Tuning a nanobody against a cupredoxin-like protein

The target is an EfeO-type cupredoxin-like domain-containing protein from Baekduia, possibly just one domain of it: MIADAPQPVVAHAATATATATATATATTTAVGVGEREFAIAVYRPRVGVGTLRFSVRNLGEDDHDLVVRRAGRTVGTLDLVRPGATGVLRLTLRRPGRYQLVCTLADHEARGMHAILRVLARRRAGT

The starting binder is a nanobody of 125 residues: QVQLVETGGGLVQAGGSLRLSCAASGRIFRLLSIAWFRQAPGTEREFVALINNDGETKYADSVKGRFVISRDNDKNMAYLQMNSLKSEDTAIYYCGASQQFDPDALSPAEQYQYWGQGTQVTVSS

Here is the predicted structure of the unmutated complex.
Amino acid sequence: MIADAPQPVVAHAATATATATATATATTTAVGVGEREFAIAVYRPRVGVGTLRFSVRNLGEDDHDLVVRRAGRTVGTLDLVRPGATGVLRLTLRRPGRYQLVCTLADHEARGMHAILRVLARRRAGT
Amino acid sequence: QVQLVETGGGLVQAGGSLRLSCAASGRIFRLLSIAWFRQAPGTEREFVALINNDGETKYADSVKGRFVISRDNDKNMAYLQMNSLKSEDTAIYYCGASQQFDPDALSPAEQYQYWGQGTQVTVSS
């Protein structure tokens, strides 16, 4: 049993603010996603092109999947995430633009389980 | 978590046909892009065909019009119908699967997360 002094040592979430150097070398951008009946929330809705790690938490009572599309065409998929669970999907996205995140189970997309992620171009020298 | 098994390879005369099957384990099959790659001795794996989760297909130029890829999500199966076979089609054929798709380009072999062990196709003259 964990001691009942459940460590609300959460207090230091903001403390490690100066580690930008370590994060500057990482090529993977984290994107939080929440799913429930009937909504998808994207907690980092603007990112650059590159490798993304989606952490998808099912906050609802039904199973949910996640399908990522660009211009109506699938670019990535995540299997069912059970209520209360988190799934991880890593995608390398090379094209800027609007990406749709949807749950494809039953009628969930039609009932509101869709959201937009905006992927921004990287600056390139000489172009 | 996903296992793929290829069947249907064998020896066939030029001009003949074979149908390869890829059986998948696991409930995620309906969400996967399925591709066939092939490898002749001394070469790198070469893309042959793919079929995405939504049924969209792509083919290498060398097989267009001769090969047809398909899938049956109820049976967790993908198929490669190979017609008008040529000696240069001789290779080990591999079934690969991925949750990542590139709808605007052929996906390189490195993007495929799951692979079968391969099935030999030999086309004699």

The site centers on a target strand running from T74 to L78, with a second strand around L91 and loop residues including D65, D79, L80, R73 and R95. The nanobody's CDR3 loop pairs with the first strand through backbone hydrogen bonds, while CDR1 rests on T77, D79 and L80, and CDR2 reaches R73 and T74. Residues are numbered sequentially along each chain, without an antibody numbering scheme.

All structures and binding effects here are computed, and none is measured. Each mutant is made from the running best, initially the starting design, and compared with it.

What happens with D104S, in CDR3? It is predicted to destabilize the complex severely. The binder's D104 forms salt bridges with target R73 and R95 and packs against R95. Serine is shorter and uncharged, so it probably cannot hold these arginines, although the mutant has no reliable pose in which to check. D104 stays.

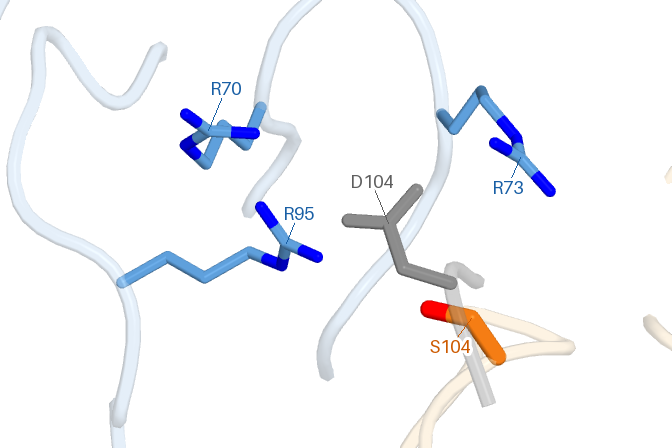
D104S laid onto the earlier pose near target R70, R73 and R95, with the old side chain gray, the new one orange and target residues blue. In every panel, a dashed line is a polar contact in that particular model; only those that persist from model to model count as bonds in the text.

How does Q99R, also in CDR3, fare? Computed binding goes down sharply. The binder's Q99 pairs backbone to backbone with target T77, and its side chain also hydrogen-bonds to that residue's backbone. A longer, charged arginine may disturb this close fit, but the mutant's placement is too uncertain to tell. The change is dropped.

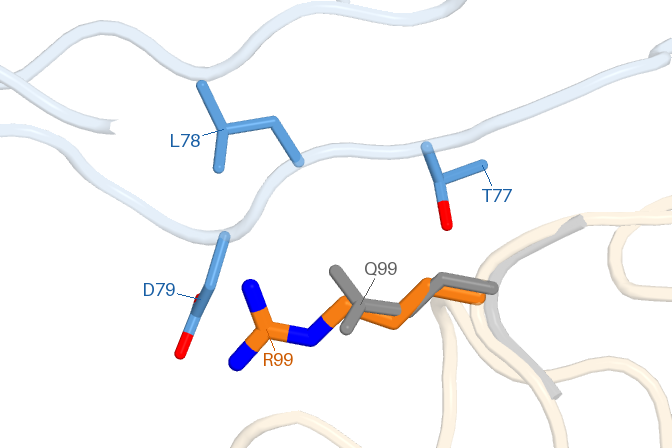
Q99R laid onto the earlier pose, beside target T77, L78 and D79.

What does L31Y do in CDR1? It is predicted to boost binding. Leucine packs against target T77 and D79, with a hydrogen bond from its backbone to T77. Tyrosine keeps all of this and also packs on and hydrogen-bonds to target D65. A ring tipped with a hydroxyl seems well suited to a patch that offers both surface to cover and an acidic partner. Elsewhere, binder Q99 gains packing on target L89, while binder N53 loses its hold on target T74. This mutant becomes the running best.

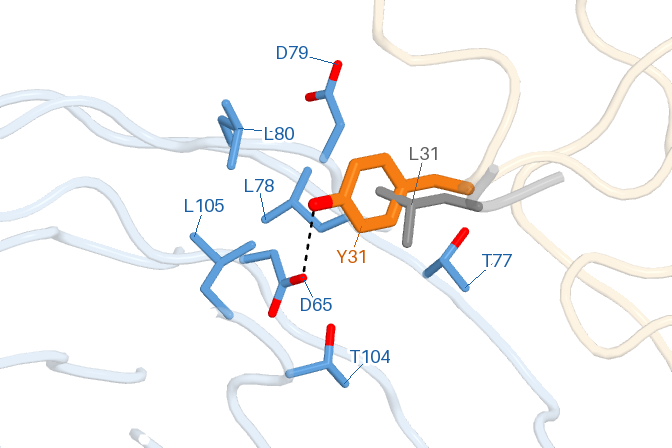
L31Y among target D65, T77, L78, D79 and L80.

What about D102S, in CDR3? Computed binding drops steeply. The binder's D102 only grazes target R94, and the serine mutant cannot be placed with confidence, so the contacts do not explain the loss. The aspartate might shape the loop or offer a useful charge near the target's arginines, and it is kept.

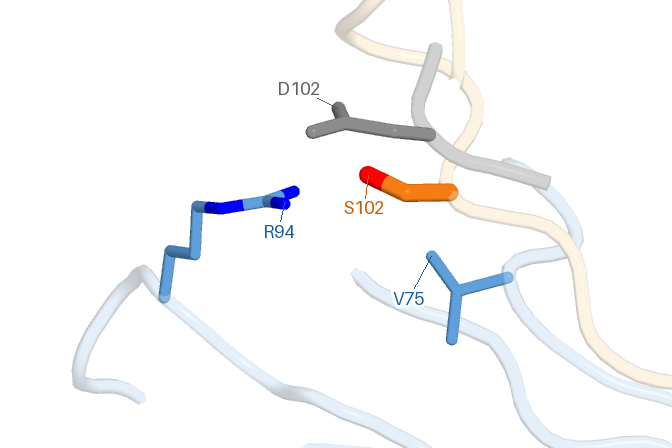
D102S laid onto the earlier pose, near target V75 and R94.

Where does Y31A lead? It is predicted to diminish binding greatly. Alanine has neither the ring that packs on target D65, T77 and D79 nor the hydroxyl to bond with D65, and no dependable pose emerges. Taken with the leucine result, this suggests that position 31 needs bulk and benefits further from a polar tip. Y31 remains.

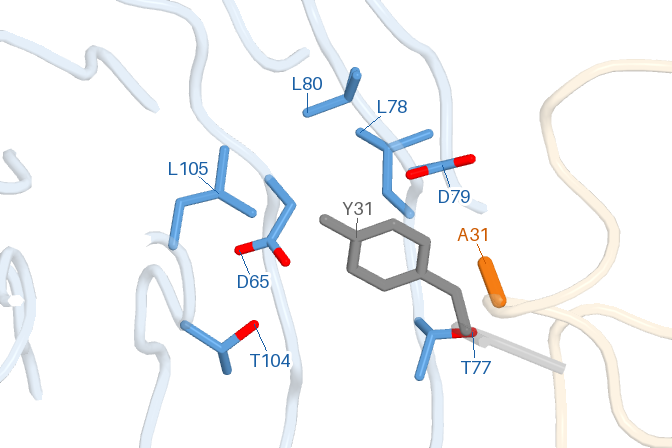
Y31A beside target D65, T77, L78, D79 and L80.

How does the complex respond to Q99L? The prediction is strong destabilization. The binder's Q99 now packs on target L89 as well as bonding to the backbone of T77. Leucine could in principle pack too, but its side chain makes no hydrogen bonds. The mutant's pose is unresolved, so the importance of the lost amide is an inference. Glutamine stays.

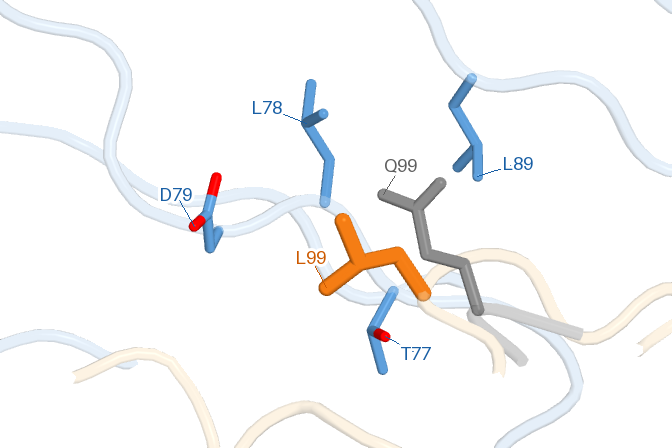
Q99L laid onto the earlier pose, near target T77, L78, D79 and L89.

What comes of D54E, in CDR2? Computed binding goes down. The binder's D54 hydrogen-bonds to target T74, and glutamate keeps that bond while adding a salt bridge with target R69. The contacts alone would suggest a gain, so they do not account for the result. An exposed salt bridge may not repay the cost of pinning down a longer side chain. The change is set aside.

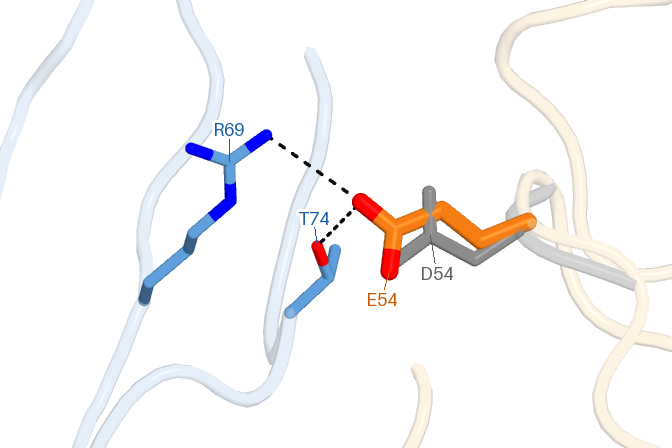
D54E near target R69 and T74, with the old binder laid onto the new pose.

What is the effect of F101Q, in CDR3? It is predicted to stabilize the complex. In the running best, the only steady contact of F101 is a backbone pairing with target V75. Glutamine keeps it, packs along target T74, V75, G76 and T77, and hydrogen-bonds to T77. A slender polar side chain plausibly suits this threonine-bearing strand better than a rigid ring.

The pose also shifts, so the gain may be spread across the loop. Binder Q99 trades its side-chain bond to the backbone of target T77 for bonds to the backbones of V88 and R90. Binder Q111 gains a hydrogen bond to target T92, and binder P103 lets go of target R73. The running best is now L31Y/F101Q.

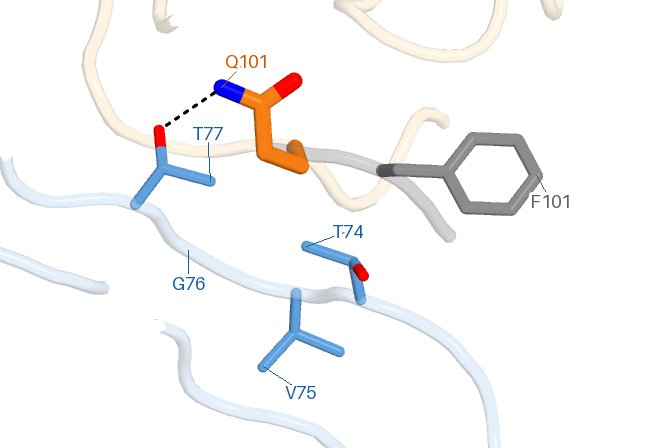
F101Q along target T74, V75, G76 and T77.

How does D54F turn out? It is predicted to diminish binding. The binder's D54 now only brushes target T74, whereas phenylalanine packs against it. However, the pose moves and binder Y31 loses its packing on target L78. Accommodating the ring may cost more than the new contact returns, and D54 is retained.

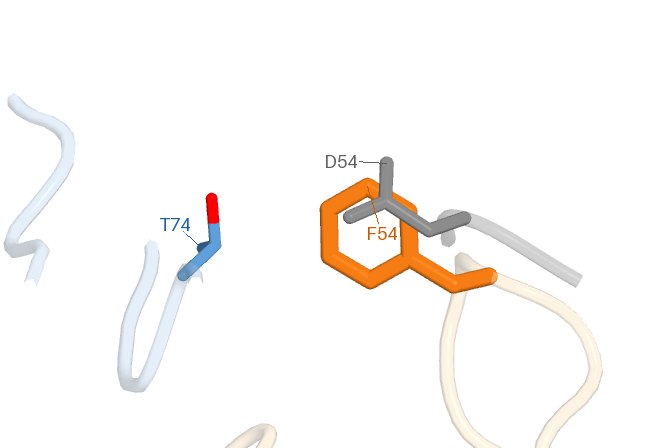
D54F next to target T74.

What does Q99T bring? Computed binding falls a long way. The binder's Q99 ties the two target strands together, pairing with T77 through its backbone while its side chain bonds to the backbones of V88 and R90 and packs on L89. Threonine is polar but probably too short to span that distance. The mutant yields no trustworthy pose and is discarded.

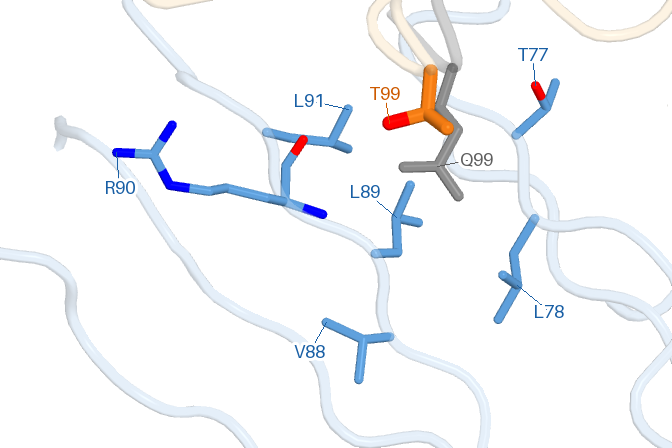
Q99T near target T77, L78 and V88 through L91.

How does Q99R behave in the L31Y/F101Q background? It is predicted to destabilize the complex heavily, again without a settled pose. Arginine has ample length, but it only donates hydrogen bonds, whereas glutamine's amide can both donate and accept. That difference could matter against the backbones of target V88 and R90. Q99 is kept.

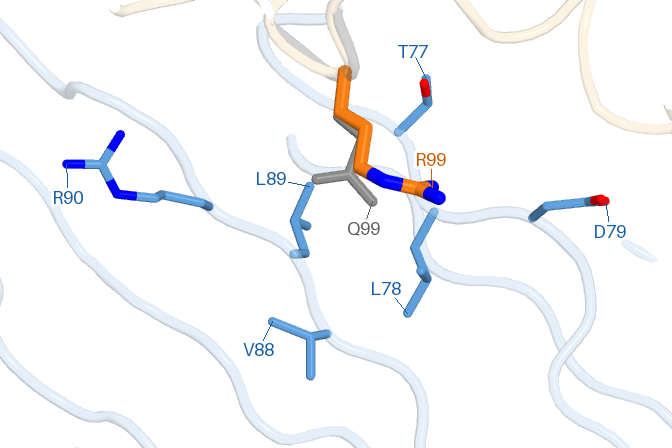
Q99R laid onto the earlier pose, near target T77 through D79 and V88 through R90.

What follows from A105V, in CDR3? Computed binding goes up. The binder's alanine makes only glancing contact with target T92 and R94, while valine packs against R94. Arginine has a hydrocarbon stretch below its charged tip, and valine's extra methyl groups may find useful nonpolar surface there. The running best becomes L31Y/F101Q/A105V.

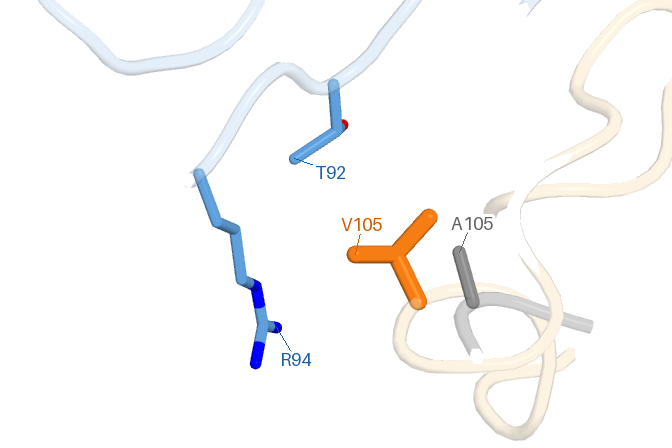
A105V beside target T92 and R94.

And Q99R with V105 in place? It is predicted to diminish binding drastically. This time a pose is available, though shifted. Arginine keeps the backbone pairing with target T77, packs on L78 and L89, and forms a salt bridge with D79. It lacks glutamine's bonds to the backbones of target V88 and R90, and a salt bridge that binder D102 now makes with target R95 also disappears. The new charge pair apparently cannot replace the amide's hydrogen bonds, so Q99 stays.

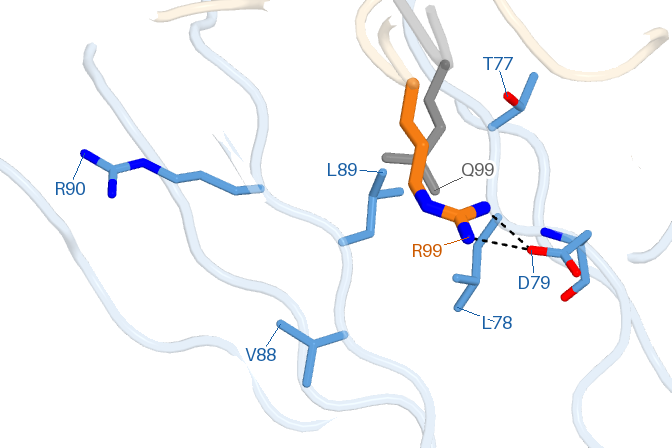
Q99R among target T77, L78, D79, V88, L89 and R90.

What does A109P do, further along CDR3? Computed binding is essentially unchanged. Neither alanine nor proline has a steady contact with the target. The salt bridge between binder D102 and target R95 is lost here too, which suggests that its loss alone does not explain the large drop with Q99R. The change is not carried forward.

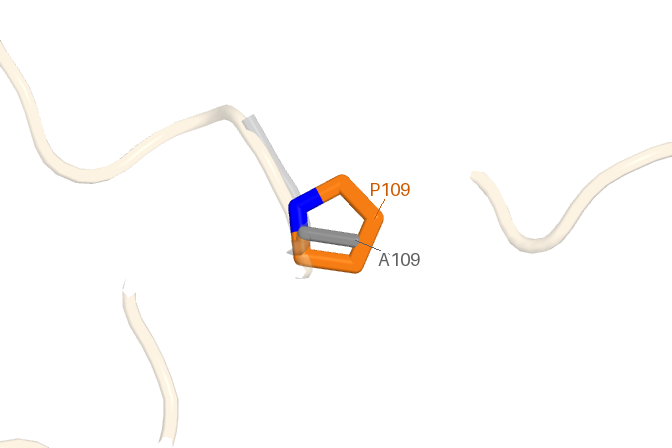
A109P, with no target residue close enough to be drawn.

How does Q100N, in CDR3, compare? It is predicted to destabilize the complex greatly. The binder's Q100 packs on target L91 and hydrogen-bonds to the backbone of T92. Asparagine carries the same amide on a chain one carbon shorter, so it may fall short of both contacts, though no convincing pose confirms this. Q100 remains.

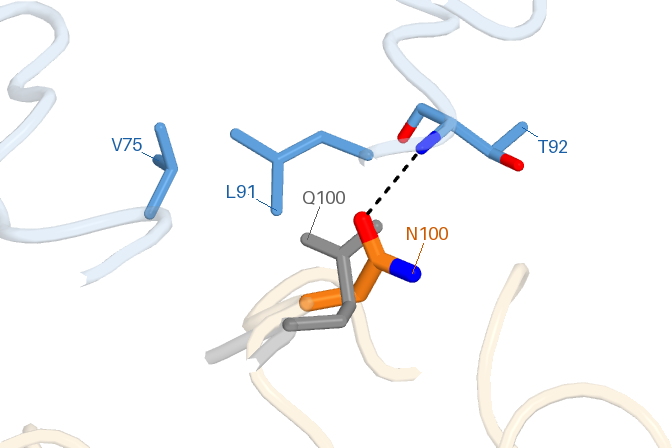
Q100N near target V75, L91 and T92.

What happens with D54T? Computed binding stays about level. The binder's aspartate scarcely meets target T74, and threonine makes no lasting contact. With the glutamate and phenylalanine results, this suggests that position 54 tolerates a small side chain better than a large one and does not need its charge. The running best is unchanged.

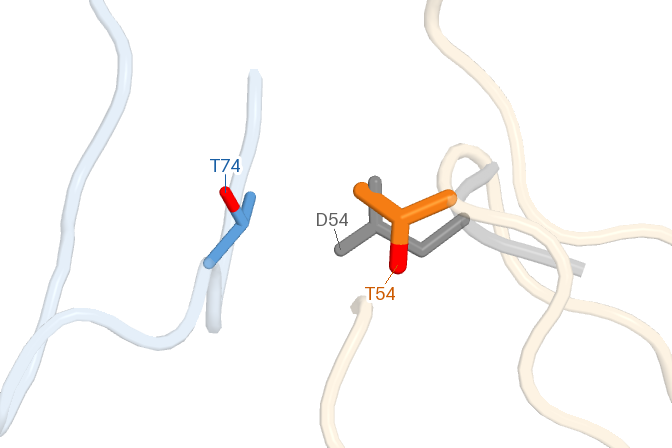
D54T near target T74.

What is the result of N53I, in CDR2? It is predicted to boost binding. Both asparagine and isoleucine lie only loosely against target T74 and T77, so direct contacts do not explain the gain. The backbone of binder Q99 does pick up another hydrogen bond to target T77, hinting at an indirect effect on how the loops sit. The change joins the running best.

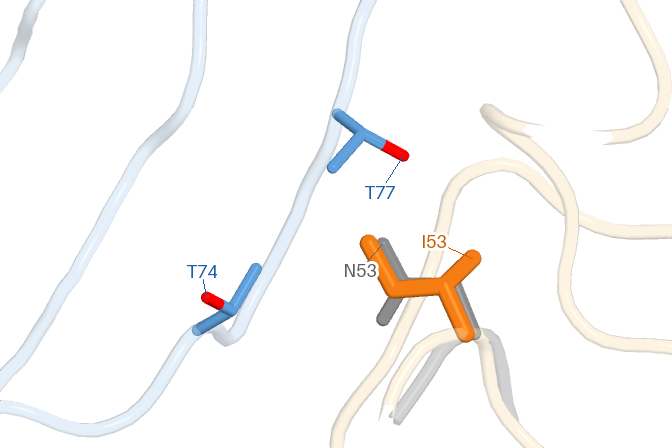
N53I near target T74 and T77.

Where does Q101N take the design? Computed binding goes down. Asparagine keeps the backbone pairing with target V75, packs on T74 and V75, and bonds to the backbone of T74. It loses glutamine's packing on G76 and T77 and the hydrogen bond to T77. As the pose shifts, binder I53 gains packing on target T77, but binder Y31 loses target L78 and Q99 loses its added bond to T77. The shorter side chain seems to cover too little of the strand, and Q101 stays.

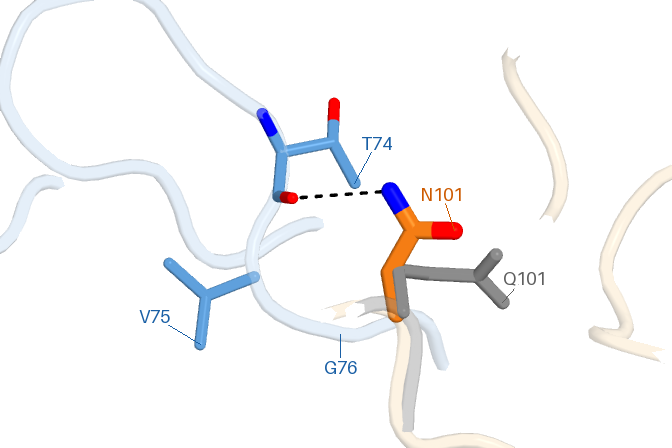
Q101N beside target T74, V75 and G76, with the old binder laid onto the new pose.

The overall best is L31Y/N53I/F101Q/A105V, which has a confidently modelled interface and is predicted to bind far better than the starting design: QVQLVETGGGLVQAGGSLRLSCAASGRIFRYLSIAWFRQAPGTEREFVALINIDGETKYADSVKGRFVISRDNDKNMAYLQMNSLKSEDTAIYYCGASQQQDPDVLSPAEQYQYWGQGTQVTVSS

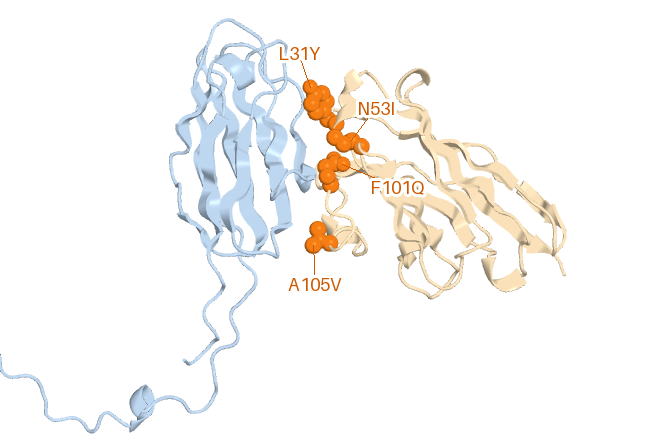
The whole final complex, with the target pale blue, the binder pale orange and the side chains that differ from the start as orange spheres.

Against this target, the predictions favor a CDR3 that pairs with the backbone of V75 and T77 and presents three consecutive glutamines. Binder Q99 reaches the backbones of target V88 and R90, Q100 meets L91 and T92, and Q101 lies along T74 through T77. Each seems to need a neutral amide at glutamine's length.

Toward target R94 and R95, the predictions favor aspartates at binder positions 102 and 104 and a modest nonpolar side chain, valine, at 105. In CDR1 they favor tyrosine at 31, covering target T77 through D79 and bonding to D65. Isoleucine is preferred to asparagine at 53, for unclear reasons. Binder R27, I28 and Q111 also contact the target, but their preferences are untested.

The changes to avoid, by these predictions, are arginine, leucine or threonine at 99, shortening the glutamines at 100 or 101, serine at 102 or 104, alanine at 31, and larger side chains at 54. An added salt bridge is not enough by itself, since both D54E and Q99R form one and still lower computed binding.